Tuning a minibinder against ribosomal protein eL18

The binder covers a surface of eL18, a large ribosomal subunit protein from Dictyostelium discoideum, where helices rich in leucine and aromatic residues lie beside a loop with exposed backbone. Lysines and arginines border the patch.

Target sequence: MAIDKSKRFLRKTGRKTLVSQNPYHALLVKLYRFLARRTNSKFNKVVLKRLLQTKTNRPPVSISRIANLMKDRKSGKIAVCVGTVVDDERLLDCPKLTVCALRFTETARSRIVKAGGKALSFDQFALVRPRGNNTFLIKGVTKAREVYKHFGRAPGLPGSHARPYVRSEGIKFQRSKTRNP

Starting binder, 92 residues: GKNYAIYYVKESKDNISVAYYYRDDDGELPFALFSLSGENDNIYFDSEKDLEEYAEKRLSDFKKISKKEALKKLEKGLDLLEEKIDEKLEND

Co-folded model of the target and the binder:
């Protein structure tokens, strides 16, 4: 009988609880728990795992990198990024892309839409590809990630603009004076 | 800076749309919109003015609600979304 020797790595990468108090993020975690069980799709299990990761493990991805990775996107594949998609001014002509991401910068979304593509959120994407078929799951840049991984809360600098301080945002999310923060 | 969170809903017979935007401690300005109809947004802004202008235009036909009510609507929306996904999977 084989013993699962990956427990150490699961504990590190498989956070069981969502640290962000963002209600939309929590909704997506619940959604992908449902999808992973319902479909038994490895893609959905990977997406769920990444949704539970911290921002340092979800570096932003530029539209230029997405465009390069999706050169043969005419096969109808959807680029999936569990993270933020950002604009890249060096990209002169944005190709027609269908991209699913946790969030987009305003400029990145505008360029995707102006090129005739679609910028999908994960809840929209779940209806389009509930099993994750015909997709390309994009990872962040590995070199930048290694630096970012150790940079987390170190030197007191916010890591990416996503900032390790986002952990404390839960309090700030709840500090809304409109009601029960 | 200034922290806030404002919640909105637009509900019809076949759709629930819940939106909110806020300013966090890091100064990020996220705008999030969940919708069964596929009008979803998940963007962040560089300035509070741009965020508020976007929200004013985007949410002109939405109604402000409390956080507690927004969370209930999100949960209802999630249940309905899962039902739609189940139907799609059964029709495979």
């Amino acid at each position: 009988m084989a013993i699962d020797k990956s427990k150490r790595f699961l504990r590190k990468t498989g956070r069981k609880t969502l640290v962000s108090q963002n209600p939309y993020h929590a909704l997506l975690v619940k959604l992908y728990r449902f999808l992973a069980r319902r479909t038994n799709s490895k893609f959905n299990k990977v997406v769920l795992k990444r949704l539970l990761q911290t921002k340092t493990n979800r570096p932003p991805v530029s539209i230029s990198r997405i465009a390069n990775l999706m050169k043969d996107r005419k096969s109808g594949k959807i680029a999936v990024c569990v993270g933020t998609v950002v604009d890249d001014e060096r990209l002169l002509d944005c190709p027609k892309l269908t991209v699913c991401a946790l969030r987009f910068t305003e400029t990145a979304r505008s360029r995707i839409v102006k090129a005739g593509g679609k910028a999908l959120s994960f809840d929209q994407f779940a209806l389009v590809r509930p099993r994750g078929n015909n997709t390309f799951l994009i990872k962040g840049v590995t070199k930048a990630r290694e630096v970012y991984k150790h940079f987390g809360r170190a030197p007191g600098l916010p890591g990416s603009h996503a900032r390790p301080y986002v952990r404390s945002e839960g309090i700030k999310f709840q500090r809304s004076k409109t009601r029960n923060p | 800076g200034k922290n806030y969170a404002i919640y909105y809903v637009k509900e019809s017979k076949d759709n629930i749309s819940v939106a909110y935007y806020y300013r966090d401690d890091d100064g990020e300005l996220p705008f999030a919109l969940f919708s069964l109809s596929g009008e979803n947004d998940n963007i962040y802004f560089d300035s509070e003015k741009d965020l508020e202008e976007y929200a004013e235009k985007r949410l002109s036909d939405f109604k402000k609600i409390s956080k507690k009510e927004a969370l209930k609507k999100l949960e209802k929306g999630l249940d309905l979304l899962e039902e739609k996904i189940d139907e799609k999977l059964e029709n495979d």

The binder's second helix lies across the target's helices, while its fourth strand pairs with the loop at target F104. Each design below mutates the incumbent, the best binder so far, and mutations carry forward only when a design replaces it. Mutated positions always belong to the binder. All structures and outcomes here are computed predictions about the interface, not measurements.

The first design combines A5Q, Y20F and L89E. A5 has no stable contact, Y20 in the second strand hydrogen bonds to target N22 and the Y24 backbone, and L89, late in the second helix, rests on target R38, T39, P130 and R131. Computed binding is about unchanged. The binder shifts, F20 keeps its packing without the hydrogen bonds, and E89 trades some packing for a salt bridge to target R131, which may offset the losses.

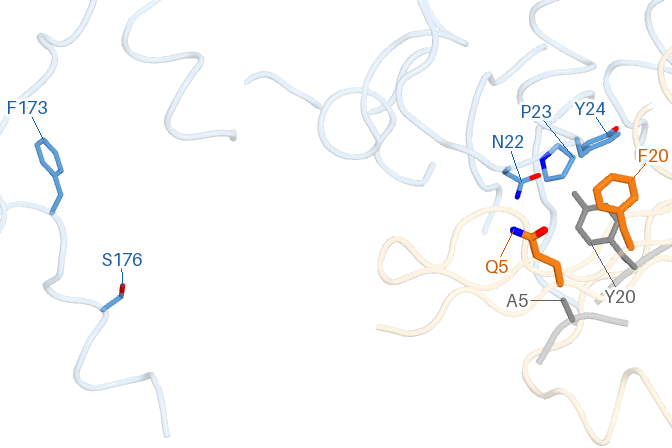
Y20F and A5Q with target N22, P23, Y24, F173 and S176, showing old side chains in gray, new ones in orange and target residues in blue. These views use one predicted model apiece and draw its polar contacts as dashes; the text follows the consensus of the predictions, so the two can differ.

Next come Y22E, P30S and L74M. Y22 hydrogen bonds to target N22, P30 has no regular partner, and L74 in the second helix touches only target L27. Computed binding goes up, making this the incumbent. E22 keeps the hydrogen bond, S30 grazes target R103, and M74 spans target P23, Y24 and L27. The longer, flexible methionine plausibly fits this patch better, though its contribution is not isolated.

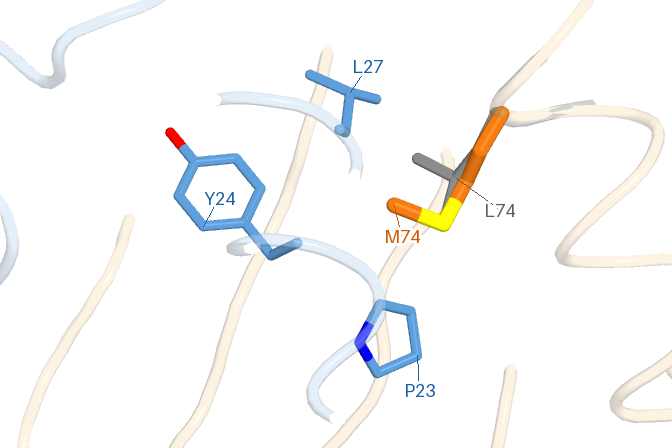
L74M beside target P23, Y24 and L27.

Y4W, E22M and D25E alter two residues without lasting contacts, plus E22, the partner of target N22. Predicted stability stays level. W4 remains unengaged, M22 loses the hydrogen bond, and E25 reaches from its loop to target K7 and Q21. Gains and losses may cancel.

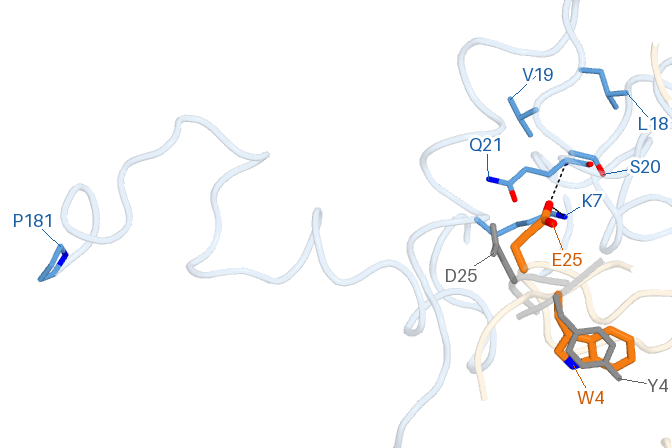
D25E and Y4W with target K7, L18, Q21 and P181.

Another design carries N42V, L81N and I85F. N42 in the fourth strand hydrogen bonds to the backbone of target L102 and F104. In the second helix, L81 meets target L31, and I85 sits among target F34, L35, A126 and L127. The set is predicted to destabilize the complex greatly. The binder docks differently, with V42 only skimming the target and N81 disengaged, although F85 still packs. Valine's side chain cannot hydrogen bond and asparagine suits a greasy surface poorly, so either could be responsible.

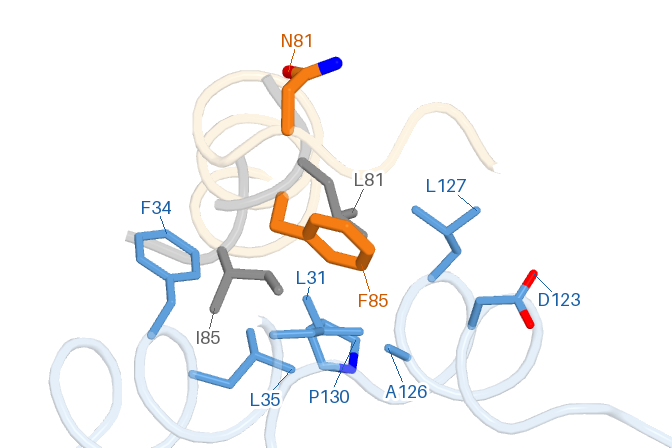
I85F and L81N with target L31, F34, L35, A126 and L127.

Y7F and Y44L replace two strand tyrosines. Y7 touches target P23, while Y44 lies on target R103 and T105 and pairs with the F104 backbone. The pair is predicted to stabilize the complex, and both join the incumbent. F7 keeps its contact, and L44 leaves target R103 but adds a backbone hydrogen bond to target E106. Better strand pairing may help, as may removing the hydroxyl at position 7.

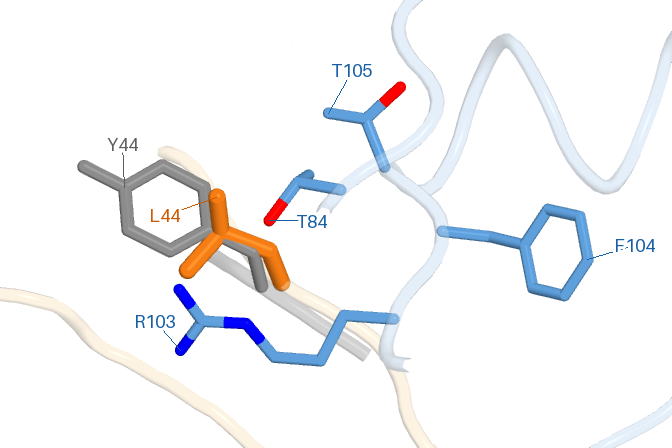
Y44L beside target T84, R103, F104 and T105.

S35E, G38H and D86F follow. S35 brushes target D123, the G38 backbone bonds to target Q124, and D86 in the second helix touches target F34 and forms a salt bridge with target R38. Computed binding goes down. E35 and H38 keep the old contacts, but F86 merely leans on the arginine, so the lost charge pair is a likely cause.

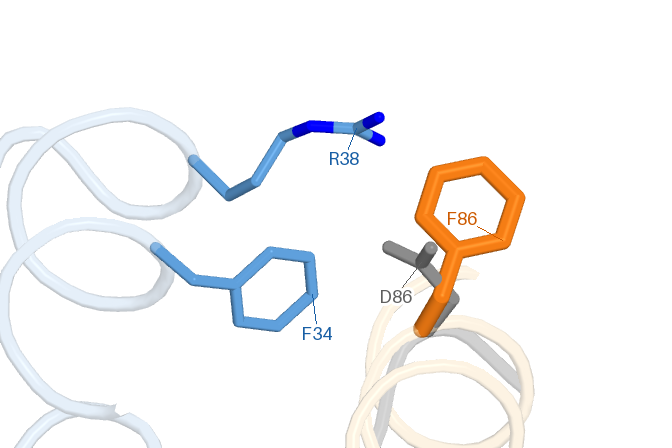
D86F with target F34 and R38.

K67W, E82R and K84S all lie in the second helix. E82 rests on target F34, while K67 and K84 lightly touch target P23 and L127, respectively. The complex is predicted to be less stable. Contacts at these positions hardly change and do not explain the result, though binder Y20 and N42 lose hydrogen bonds to the target backbone. R82 may also be unwelcome near the target's positive K30 and R38.

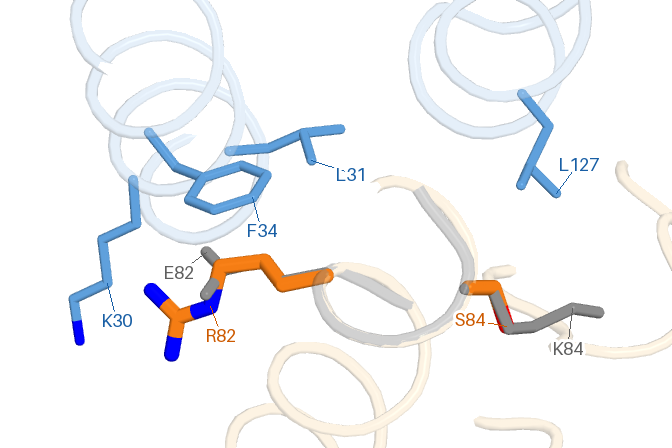
E82R and K84S with target K30, L31, F34 and L127.

Y20F returns alongside D41E and L44E. Y20 bonds to target N22 and Y24, D41 pairs with target R109, and L44 sits on target T105. Computed binding holds steady. F20 again packs without hydrogen bonding, E41 keeps the salt bridge, and E44 preserves the backbone pairing while touching target R103. That pairing seems to matter more than the side chain at position 44.

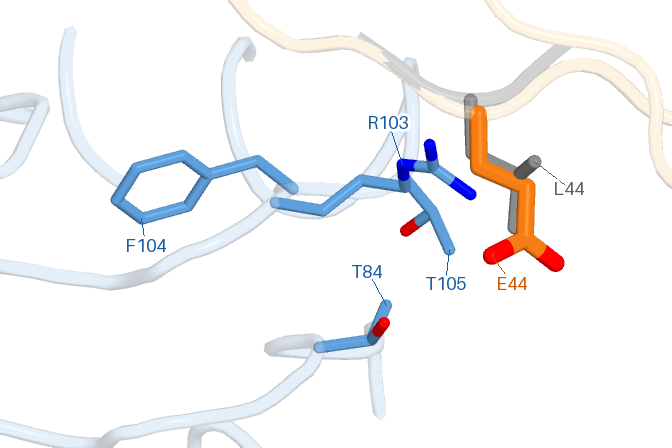
L44E beside target T84, R103, F104 and T105.

Now take A32Y, D41E and D86E. A32 in the third strand touches target Y24, and D41 and D86 form salt bridges with target R109 and R38, respectively. Computed binding rises slightly, and all three enter the incumbent. Y32 covers both Y24 and R103 of the target, E86 retains its salt bridge, and E41 now only grazes its arginine. The added aromatic surface is a plausible source of the small gain.

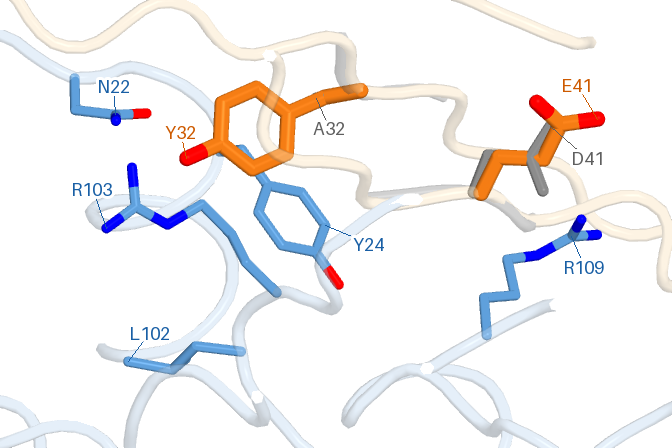
A32Y and D41E with target Y24, R103 and R109.

The next design makes Y32R, N42L and K88W. Y32 lies on target Y24 and R103, N42 bonds to the backbone of target A101, L102 and F104, and K88 bonds to that of target L127. Computed binding falls sharply. R32 gains a salt bridge to target D123, but W88 loses its hydrogen bond, and L42 keeps only the one made by its main chain. As with valine, losing the asparagine amide is a likely contributor.

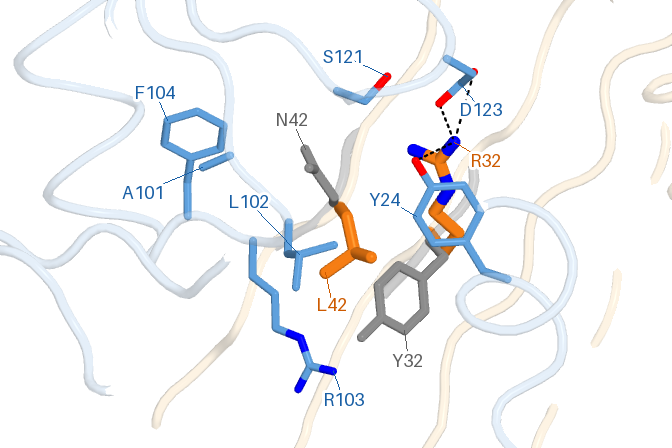
N42L and Y32R with target Y24, A101, L102, F104 and D123.

N40G and E75D shorten two side chains. N40, in a loop, bonds to target D123 and touches target Q124, while E75 pairs with target K30. Neither gain nor loss is predicted. D75 maintains the salt bridge and G40 makes only faint contact, suggesting that this asparagine is dispensable.

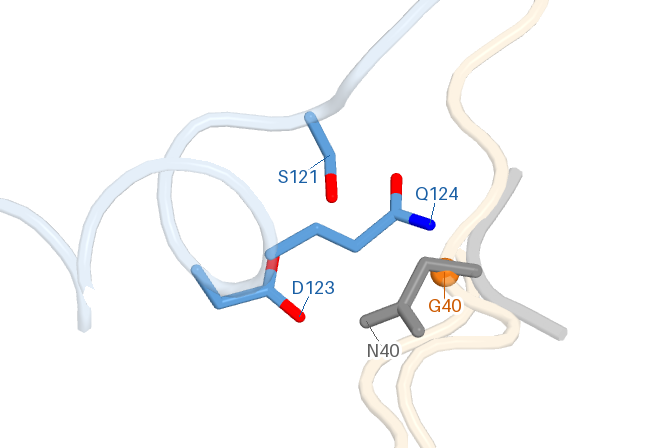
N40G near target S121, D123 and Q124.

D25Y and D26L, both in a loop, come with E75D. D25 has no settled partner, D26 pairs with target K55, and E75 with target K30. Computed binding scarcely moves. Y25 finds no partner, D75 keeps its bridge, and L26 lies against target K55, perhaps making up for the lost charge pair.

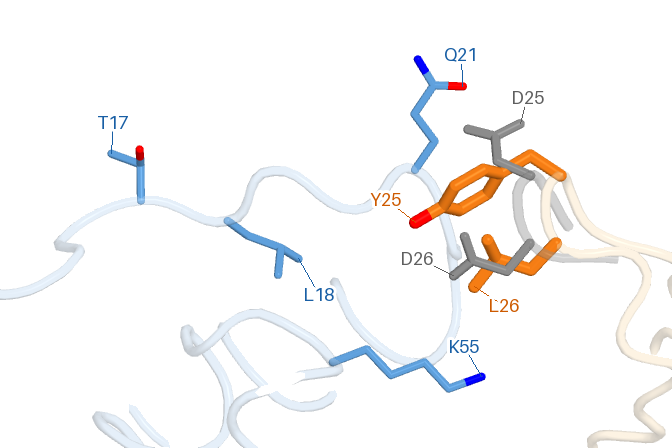
D26L and D25Y with target T17, L18, Q21 and K55.

D25E and L44M change the same free loop residue and the leucine lying on target R103 and T105. Predicted stability is much the same. E25 stays unengaged, and M44 packs as leucine did while restoring the backbone bond to target E106. That bond alone therefore seems to offer little.

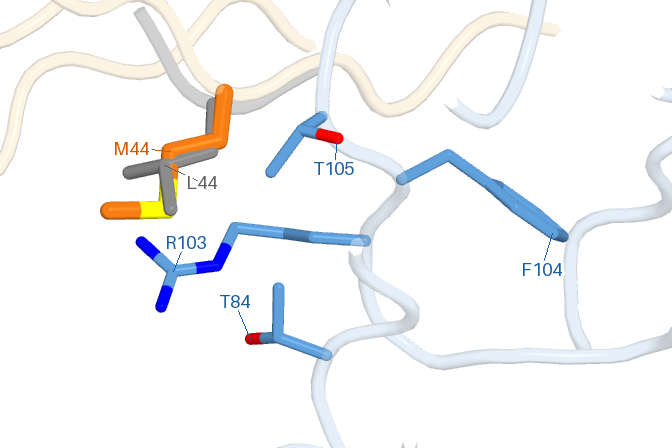
L44M beside target T84, R103, F104 and T105.

Y32Q and I43Q put glutamine into two strands. Y32 covers target Y24 and R103, and I43 rests against target E106 and R109. Together they are predicted to destabilize the complex. Each glutamine loses touch with its arginine, although Q43 hydrogen bonds to target E106. The new polar contact apparently does not repay the lost packing.

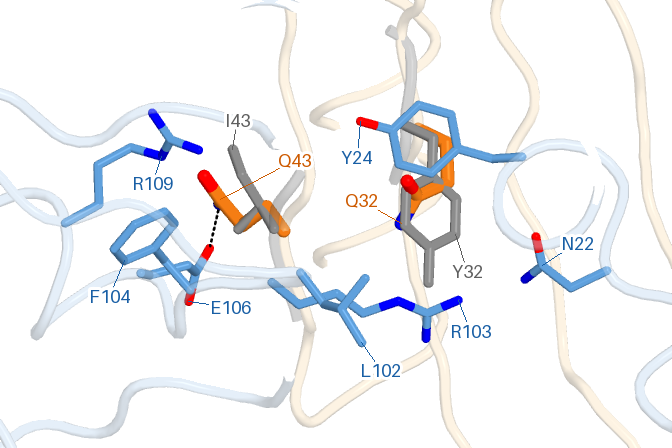
I43Q and Y32Q with target Y24, R103, E106 and R109.

Consider D26E, F34Y and L81N. D26 pairs with target K55, binder F34 in the third strand meets target L27 and D123, and L81 meets target L31 and D123. A large drop in computed binding follows. E26 and Y34 preserve their predecessors' contacts, whereas N81 lets go of target L31. Both designs containing L81N fare very poorly, which points to a need for a nonpolar residue here.

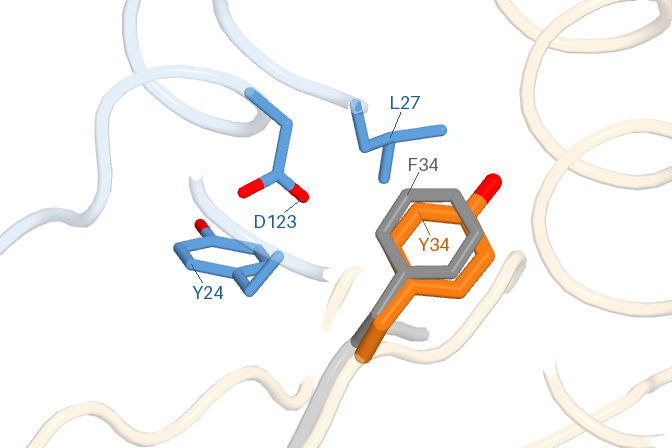
F34Y with target Y24, L27 and D123.

M74L and L81F exchange one hydrophobic residue for another at two helix positions. M74 spans target P23, Y24 and L27, and L81 touches target L31 and D123. Computed binding declines. L74 reaches only target L27, and although F81 adds target L127, binder I85 loses target L35 and binder E75 loses its salt bridge. Shorter reach at 74, excess bulk at 81, or both could explain it.

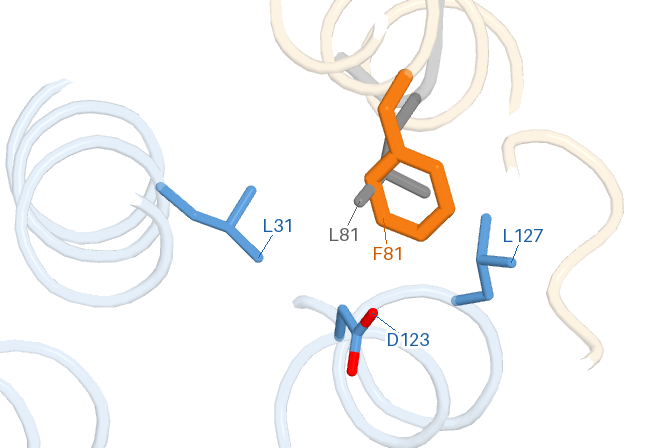
L81F with target L31, D123 and L127.

In another design, F34K, N42M and M74V come together. Binder F34 touches target L27 and D123, N42 bonds to the target backbone around L102, and M74 covers target P23, Y24 and L27. Strong destabilization is predicted. K34 forms a salt bridge with target D123 but leaves target L27, M42 loses the bonds to target A101 and L102, and V74 touches only target L27. The missing amide and thinner hydrophobic packing probably both cost something.

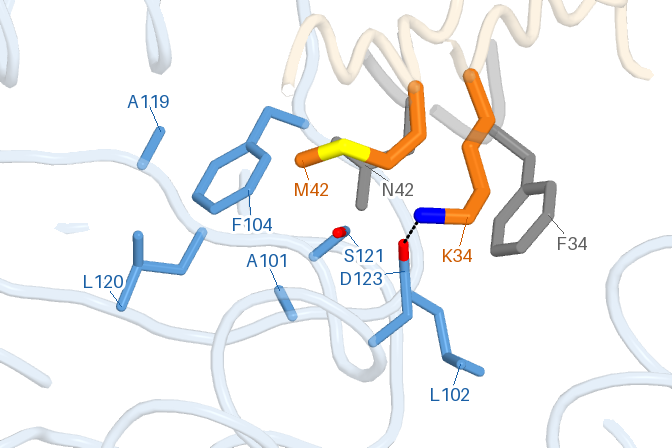
N42M and F34K with target A101, L102, F104, S121 and D123.

L44W, F45S and K88R alter the fourth strand and second helix. L44 lies on target R103 and T105, F45 touches target E106, and K88 bonds to the backbone of target L127. Computed binding is essentially unaffected. W44 keeps leucine's contacts, S45 disengages, and R88 adds a bond to the backbone of target V128. Position 44 again appears tolerant, and the ring at 45 may contribute little.

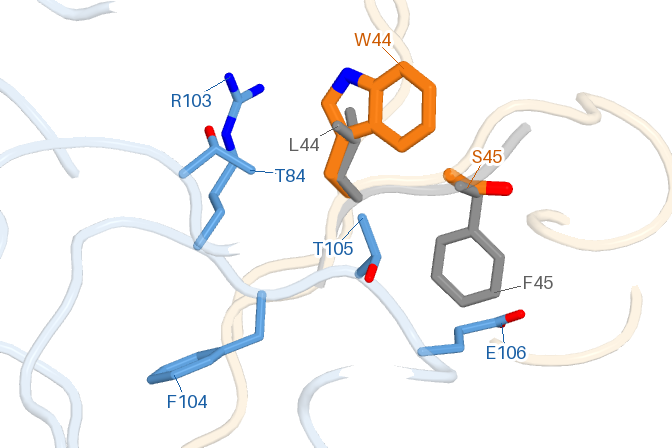
L44W and F45S with target R103, F104, T105 and E106.

The best design overall carries Y7F, Y22E, P30S, A32Y, D41E, Y44L, L74M and D86E, and its computed binding is far above that of the start.

Its sequence: GKNYAIFYVKESKDNISVAYYERDDDGELSFYLFSLSGENENILFDSEKDLEEYAEKRLSDFKKISKKEALKKMEKGLDLLEEKIEEKLEND

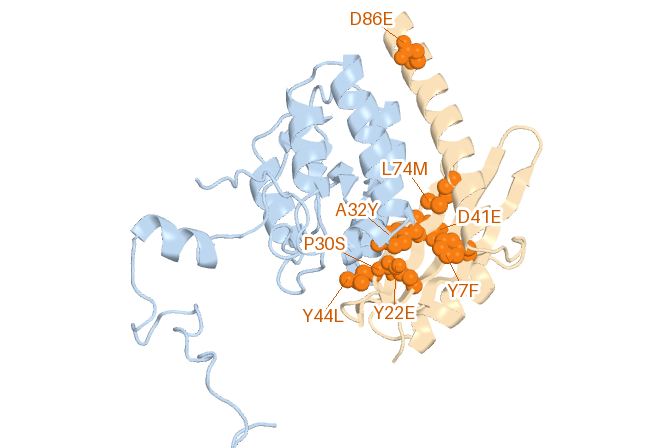
The whole final complex, with the target in pale blue, the binder in pale orange and side chains that differ from the start as orange spheres.

Because the mutations come in groups, preferences at single positions are inferences. Against the target's helices, the predictions favor a hydrophobic face: a flexible methionine at binder position 74 for target P23, Y24 and L27, and a leucine at 81 for target L31, flanked by binder L78 and I85. Aromatic rings at binder positions 32 and 34 extend this cover from the sheet. Along the target's loop, they favor backbone pairing with F104, an asparagine at binder position 42 to hydrogen bond with exposed backbone, and a nonpolar residue at 43. Acidic residues at binder positions 75 and 86 suit target K30 and R38, with either aspartate or glutamate forming the bridge.

Binder position 44 accepts varied side chains, and loop positions 25, 26 and 40 also leave room for change. The predictions disfavor a hydrophobic replacement for N42, a polar residue at 81, shorter side chains at 74, and giving up the acids at 82 and 86. In these models, a new salt bridge does not rescue a design that loses its central packing or the hydrogen bonds of N42.